An asparagine interrupts a run of valines, leucines and isoleucine on a fibronectin type-III domain of human receptor-type tyrosine-protein phosphatase beta. Its polar side chain lies at the heart of the site approached here by a nanobody.

The target sequence is: KVANLEANNNGRMRSLVVSWSPPAGDWEQYRILLFNDSVVLLNITVGKEETQYVMDDTGLVPGRQYEVEVIVESGNLKNSERCQGRTVPLAVL

The starting nanobody is: QVQLQESGGGLVQPGGSLRLSCAASGTSRSLKQMGWYRQAPGKERELVASIDSNDDTFYAESVEGRFTISRDNVKNTLYLQMNSLKPEDTAMYYCRDYVTKSWGQGTQVTVSS

Computed backbone of the complex, before any changes:
Amino acid sequence: KVANLEANNNGRMRSLVVSWSPPAGDWEQYRILLFNDSVVLLNITVGKEETQYVMDDTGLVPGRQYEVEVIVESGNLKNSERCQGRTVPLAVL
Amino acid sequence: QVQLQESGGGLVQPGGSLRLSCAASGTSRSLKQMGWYRQAPGKERELVASIDSNDDTFYAESVEGRFTISRDNVKNTLYLQMNSLKPEDTAMYYCRDYVTKSWGQGTQVTVSS
């Protein structure tokens, strides 16, 4: 599985930056899932050389907590890690 | 900079079928990771189906078994075959290119008797 998985808002209301460190061993790619309350909002793959993914146009809602899963894929083998990230909330009017 | 244009929406009766198309232009690259999203009035945009570079597909639970996503890299076109349509499928449907993070402008699907 990946190490140091984080989802940081970096001061943004509609963006999360997902970052991680590569696992040990051999693998082929990463799969990134984004959840809101168990509903999948994003399911993509990225290359094994990547260590981050910016979620800035998937319809994130300010102040909402999301769950992120990064899956290390190699043929039939999959290992995953999850983290949570929260966008910056809207200012109360 | 890829441009995406959806088409194929319309008015259909419950139980009917539609095939949406999303034509990609402005790029010489084959389509890779793509998705279909939909948004009904007053609701958040939701992921309906996606296809990755290896042709692995994902479907939202509400459409699994009824919708089929596919990709034609000769025509640079993404498709969504929608069967057994229900009134709750009524929404604006959007094509998404995950590589360029581009959205189409949408095509309306209305399912009503």

Residues are numbered sequentially along each chain, without an antibody numbering scheme. Every structure and every change in binding described here is computed, not measured.

That asparagine is the target's Asn43, on a strand running through Val40, Leu41, Leu42, Ile44 and Thr45. Nearby are Arg31, Tyr53 and a loop bearing the acidic Asp56 and Asp57. The nanobody meets this surface with all three CDR loops and part of its framework. Each variant is compared with the template, the best design up to that point.

The first swap is Lys101Met in the binder's CDR3. The lysine rests against target Tyr53, hydrogen-bonds to the backbone of Val54 and forms a salt bridge with Asp56. Computed binding goes down sharply, and the model cannot place the variant reliably. Methionine has a similar reach but no charged amine, which is probably what this acidic corner requires.

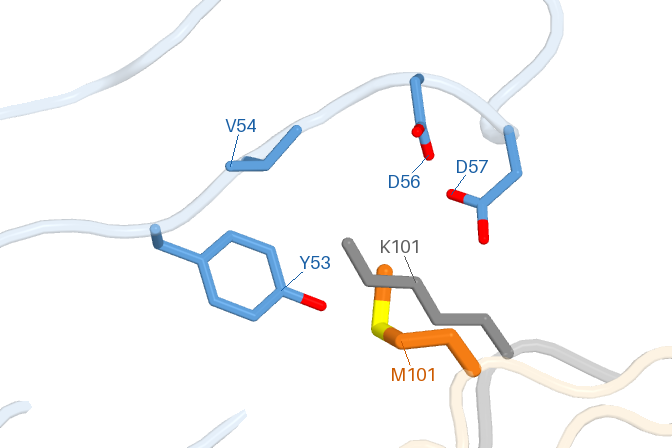
Lys101Met beside target Tyr53, Val54, Asp56 and Asp57, with the old side chain gray, the new one orange and target residues blue. These views use one predicted model apiece and draw its polar contacts as dashes; the text goes by what most predictions agree on, which may be fewer bonds.

Ser50Thr adds a methyl group to a CDR2 residue that only grazes target Asn43. Predicted binding is essentially unchanged, and the serine stays. Threonine makes the same glancing contact, while the binder's Trp103 loses its hydrogen bond to the backbone of target Asp57. There seems to be room for the methyl but little for it to do.

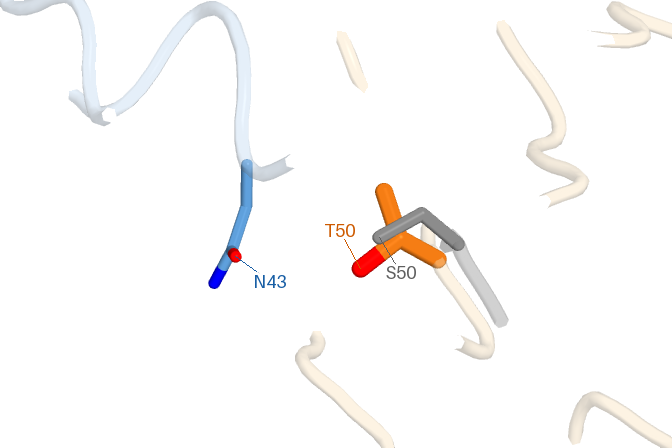
Ser50Thr next to target Asn43.

In CDR1, Gln33Trp replaces a glutamine that lies against target Ile44 and Thr45 and hydrogen-bonds to both the side chain and backbone of Thr45. The modelled interaction gets much weaker, with no dependable pose. A rigid indole is unlikely to reproduce the bonds of a slender amide that can both donate and accept.

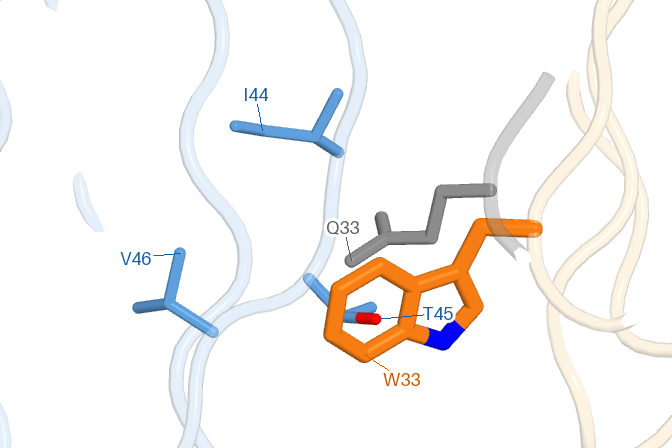
Gln33Trp with target Ile44, Thr45 and Val46.

Ser50Arg and Asn54Lys together put positive charges into CDR2, where the original residues merely brush target Asn43 and Gln29, respectively. This variant comes out far behind in the prediction, and its placement is uncertain. Crowding or repulsion from target Arg31 could be responsible, but the two swaps cannot be judged separately here.

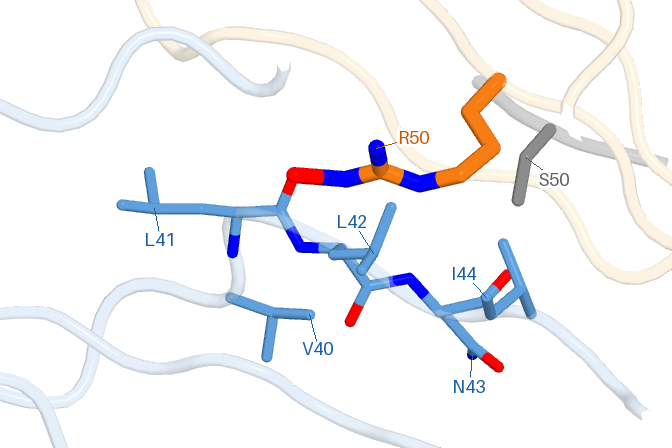
Ser50Arg along the target strand from Val40 to Ile44.

The next variant combines Asp52Glu, at the binder's salt bridge to target Arg31, with Lys101Tyr, at its contact with Tyr53, Val54 and Asp56. The pair is expected to reduce affinity greatly, and no trustworthy complex emerges. Tyrosine, like methionine before it, lacks the charge to pair with target Asp56, although the glutamate may share the blame.

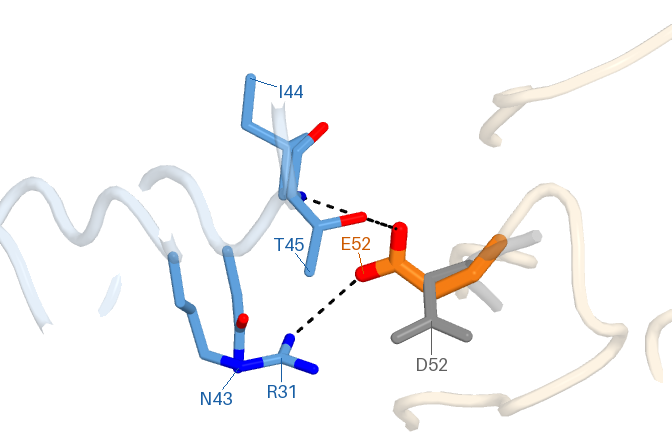
Asp52Glu with target Arg31, Asn43, Ile44 and Thr45.

Asp52Glu alone lengthens the partner of target Arg31 by a methylene. Computed binding goes down, though less steeply than with the pair, and the pose remains unsettled. Keeping the charge is apparently not enough when the carboxylate is displaced. The comparison also suggests that Lys101Tyr carries a cost of its own.

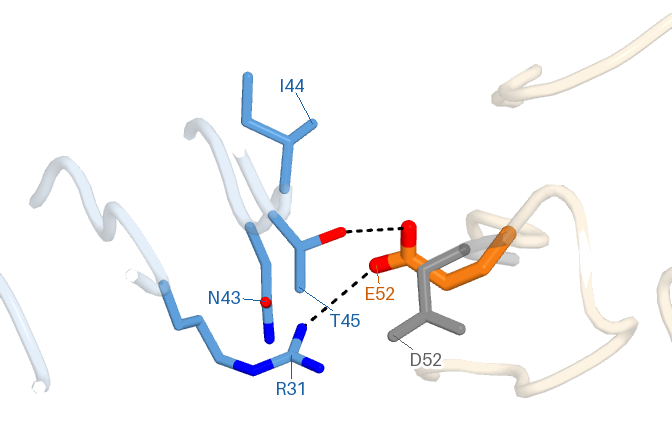
Asp52Glu as a single swap, near target Arg31, Asn43, Ile44 and Thr45.

Ser50Met enlarges the residue skimming target Asn43, while Asp52Ser shortens the one paired with Arg31. The variant falls well behind in the prediction and finds no clear docking position. Serine gives up the salt bridge and methionine may need more space than exists, so either could explain the loss.

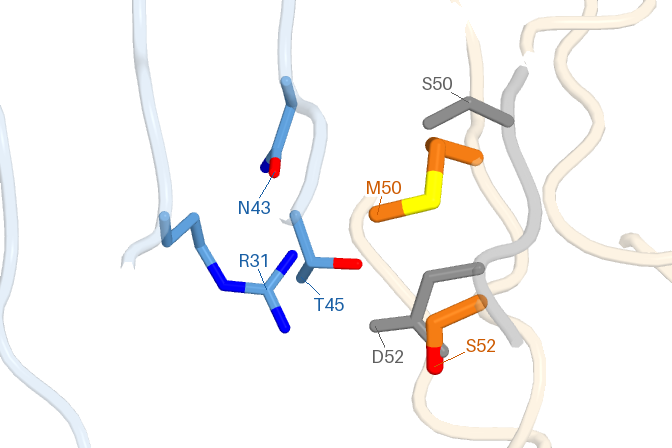
Asp52Ser and Ser50Met facing target Arg31, Asn43 and Thr45.

Gln33Glu and Lys101Asn alter the binder's hold on target Thr45 and on the Tyr53 to Asp56 stretch. A much weaker modelled interaction follows, without a credible pose. Both swaps have plausible costs: glutamate cannot donate a hydrogen bond as glutamine does, and asparagine is shorter than lysine and uncharged.

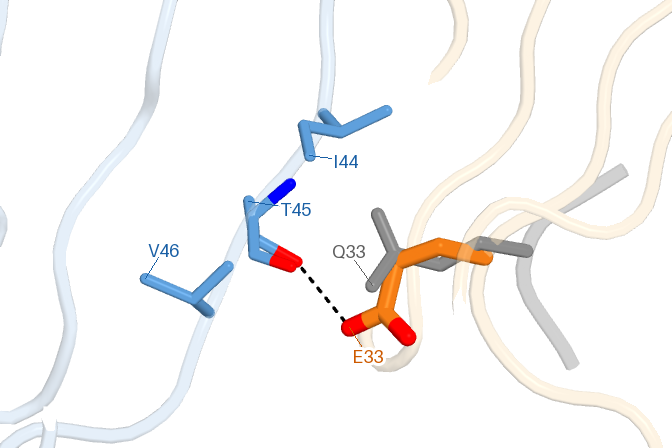
Gln33Glu near target Ile44, Thr45 and Val46.

Gln33Ile comes with Phe58Pro, changing the glutamine bonded to target Thr45 and the CDR2 ring that sits on Val40. Computed binding drops heavily, and the model settles on no arrangement. Isoleucine's side chain cannot hydrogen-bond, while proline removes the aromatic ring and may distort the binder's backbone. Their shares are unknown.

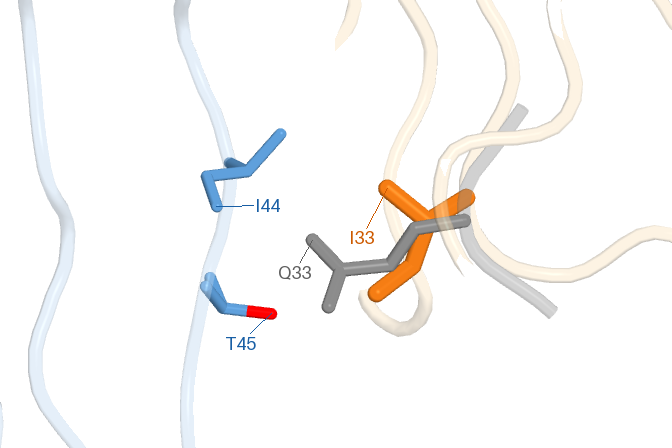
Gln33Ile against target Ile44 and Thr45.

Phe58Ala trims the ring on target Val40 to a methyl group. It is expected to reduce affinity severely and yields no reliable structure. Since this swap stands alone, it suggests that covering the valine with a large nonpolar surface matters considerably.

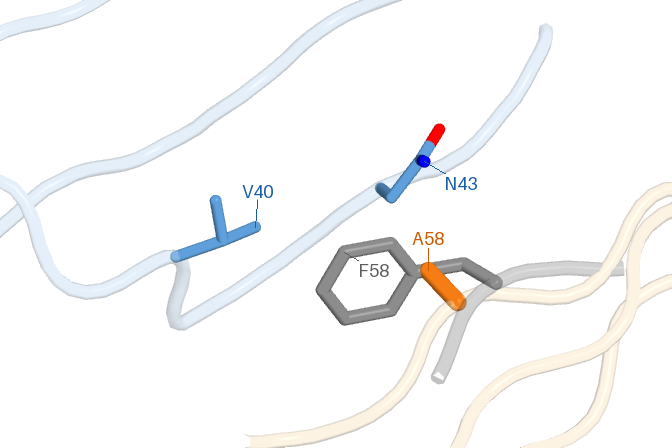
Phe58Ala with target Val40 and Asn43.

Asp52Tyr and Phe58Trp place larger aromatic residues at the salt bridge to target Arg31 and the contact with Val40. The modelled interaction gets stronger, and this variant becomes the template. Tyr52 hydrogen-bonds to target Arg31 and to the side chain and backbone of Asn43, and lies against both residues as well as Ile44 and Thr45. Trp58 covers Val40 and reaches Asn43.

The binder's framework adjusts too. Its Glu44 gains a hydrogen bond to target Asn36, and its Leu47 trades contact with Leu41 for contact with Asn43 and a backbone-to-backbone hydrogen bond with Val40. The binder's Gln33 slips off Ile44. Broader coverage of the strand probably outweighs the lost salt bridge, though neither swap can claim the gain alone.

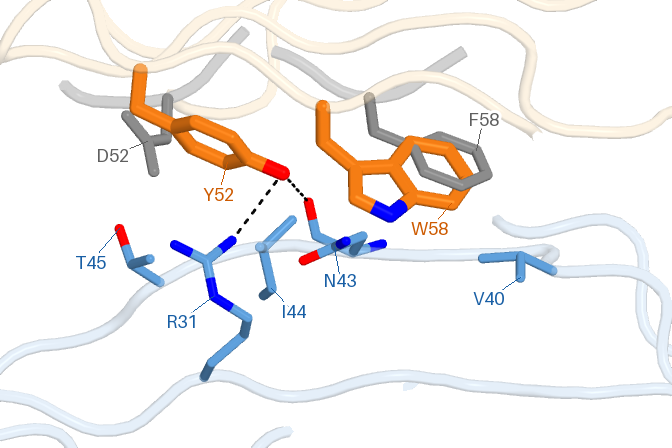
Asp52Tyr and Phe58Trp over target Arg31, Val40, Asn43, Ile44 and Thr45.

On this template, Gln33Met and Arg96Leu put hydrophobic side chains in place of the glutamine bonded to target Thr45 and the CDR3 arginine paired with Asp57. The variant comes out far behind in the prediction, with no convincing pose. The greasy strand nearby apparently cannot compensate for removing these polar links together.

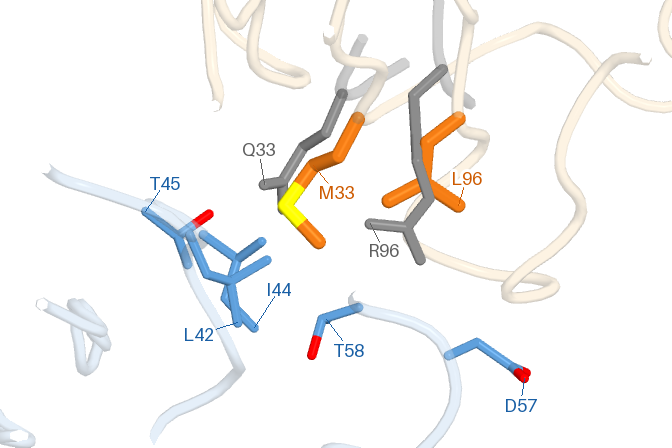
Gln33Met and Arg96Leu near target Leu42, Ile44, Thr45, Asp57 and Thr58.

Tyr98Val shrinks a CDR3 residue that leans on target Leu42 and Ile44. This swap is expected to enhance affinity and is carried forward. Valine touches only Ile44, but the binder's Gln33 regains Ile44, its Arg96 hydrogen-bonds to target Tyr53 and its Glu44 to Tyr66. The binder's Tyr37 loses a hydrogen bond to the backbone of Leu41. A smaller residue may let its neighbors settle more closely onto the target.

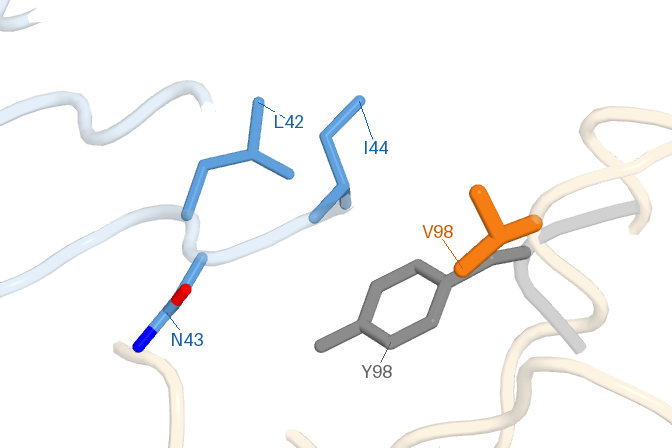
Tyr98Val beside target Leu42, Asn43 and Ile44.

Gln33Glu is now paired with Tyr52Asp, changing the glutamine on target Ile44 and Thr45 and the tyrosine bonded to Arg31 and Asn43. Computed binding goes down a long way, and the complex is poorly defined. Aspartate served in the starting design but cannot span the strand as tyrosine does, and the glutamate may again disturb bonding to Thr45.

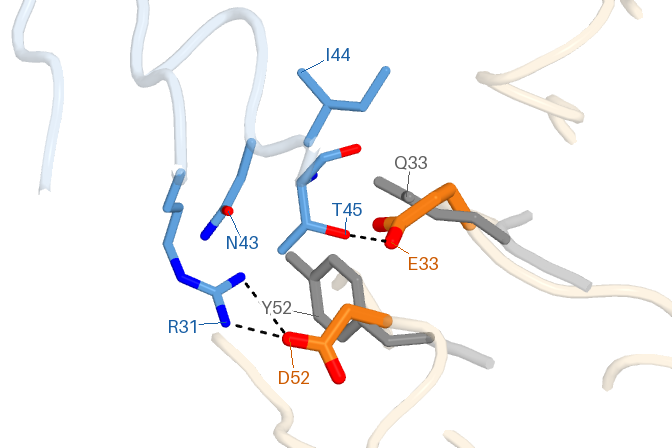
Tyr52Asp and Gln33Glu with target Arg31, Asn43, Ile44 and Thr45.

Asp56Gly in the binder's CDR2 and Val99Thr in CDR3 change residues that have no lasting contact with the target. The prediction comes out about level, so the template is kept. Neither new residue engages the target, although the binder's Gln33 picks up packing against Thr45. These positions appear tolerant, as their lack of contacts would suggest.

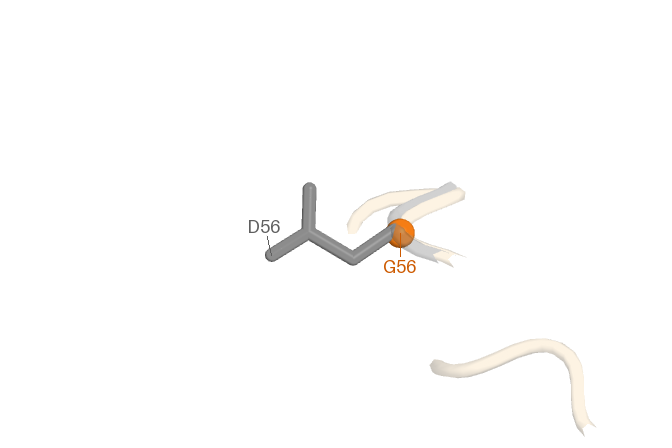
The binder's Asp56Gly, with no target residue close enough to be drawn.

Ser50Arg returns by itself, at the serine lightly touching target Asn43. The modelled interaction becomes far weaker, and no firm pose is found. This time the arginine alone accounts for the loss. A residue with little contact may still occupy a tight space, and a long, charged side chain probably cannot fit there.

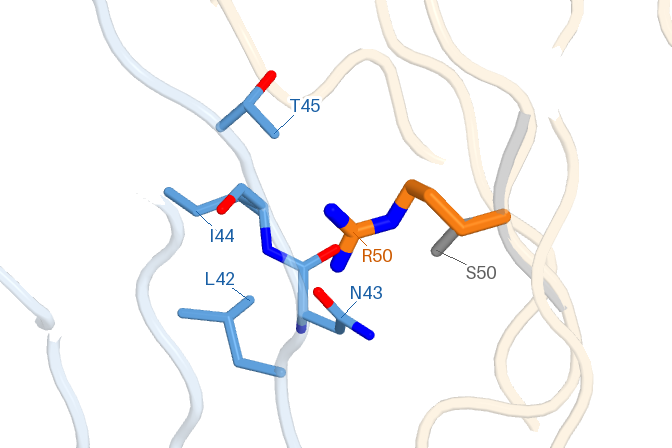
Ser50Arg laid onto the earlier design's pose, near target Leu42, Asn43, Ile44 and Thr45.

Another variant joins Asp56Gly, at the binder position clear of the target, to Val98Asn, at the contact with target Ile44. It comes out ahead in the prediction, and both swaps enter the template. Gly56 remains out of contact and Asn98 still rests on Ile44, while the binder's Tyr52 loses its packing on Ile44 and Trp58 its packing on Asn43. These contacts do not explain the gain. The earlier neutral result with Asp56Gly points toward the asparagine, but neither swap is tested alone.

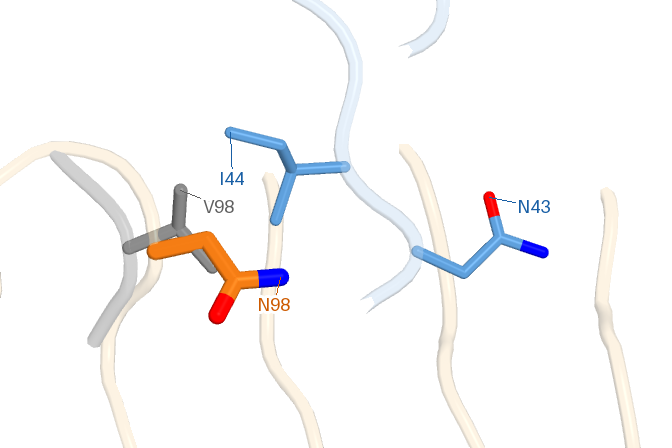
Val98Asn next to target Asn43 and Ile44.

Tyr52Met replaces the ring that lies on target Asn43 and Thr45 and hydrogen-bonds to Arg31 and Asn43. A large drop in computed binding results. Methionine keeps only the packing on Asn43. The binder's Gln33 gains packing on Thr45, but its Tyr37 and Glu44 no longer press against target Leu42 and Tyr66, respectively. Hydrophobic bulk alone seems a poor substitute for a side chain that also answers the polar groups here.

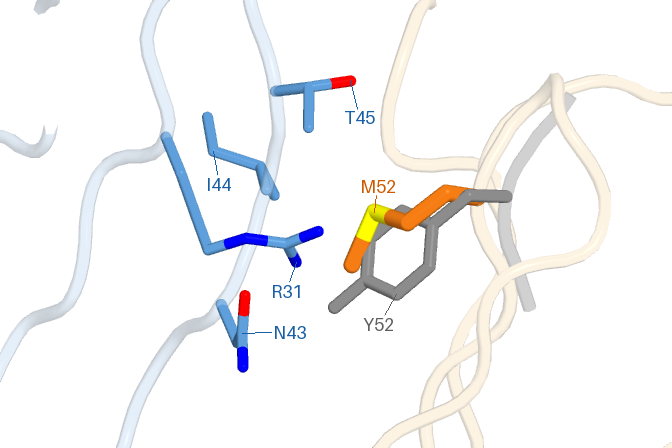
Tyr52Met with target Arg31, Asn43, Ile44 and Thr45.

Ser50Ile and Arg96Lys change the small residue beside target Asn43 and the arginine linked to Tyr53 and Asp57. Together they are expected to reduce affinity markedly, and the model offers no secure placement. Isoleucine may crowd the strand, and lysine, despite its charge, may not bridge both partners as a guanidinium group can. The causes cannot be separated.

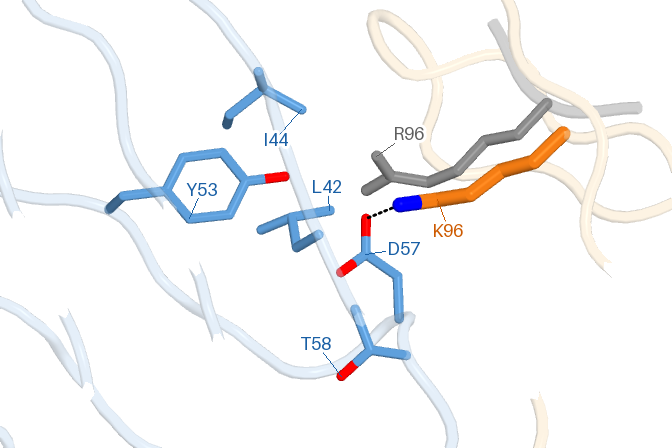
Arg96Lys among target Leu42, Ile44, Tyr53, Asp57 and Thr58.

The best design overall carries Asp52Tyr, Asp56Gly, Phe58Trp and Tyr98Asn. It comes out far ahead of the starting nanobody in the prediction, with moderate confidence in the modelled interface.

Its sequence is: QVQLQESGGGLVQPGGSLRLSCAASGTSRSLKQMGWYRQAPGKERELVASIYSNDGTWYAESVEGRFTISRDNVKNTLYLQMNSLKPEDTAMYYCRDNVTKSWGQGTQVTVSS

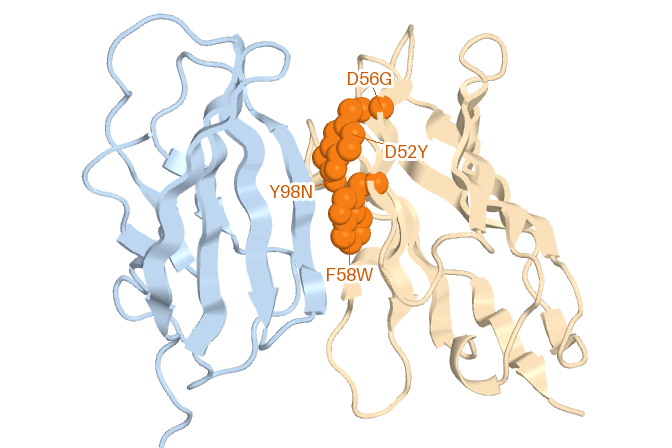
The final complex, with the target pale blue, the binder pale orange and side chains that differ from the start as orange spheres.

Against this target, the predictions favor a binder that covers the strand while satisfying its polar groups. In the nanobody, that means tyrosine at 52 to bond with target Arg31 and Asn43, a large aromatic at 58 over Val40, and glutamine at 33 for Thr45. A compact residue at 98 suits target Ile44 and need not be hydrophobic. The binder's Lys101 and Arg96 supply positive charge for target Asp56 and Asp57, although only the lysine is tested alone. Its framework residues Tyr37, Glu44, Leu47 and Trp103, never varied, complete the modelled interface.

The predictions disfavor anything much larger than serine or threonine at binder position 50, loss of the ring at 58, and removal of the charge at 101. They also argue against trading the hydrogen-bonding side chains at 33 and 52 for purely hydrophobic ones, however greasy the neighboring strand looks.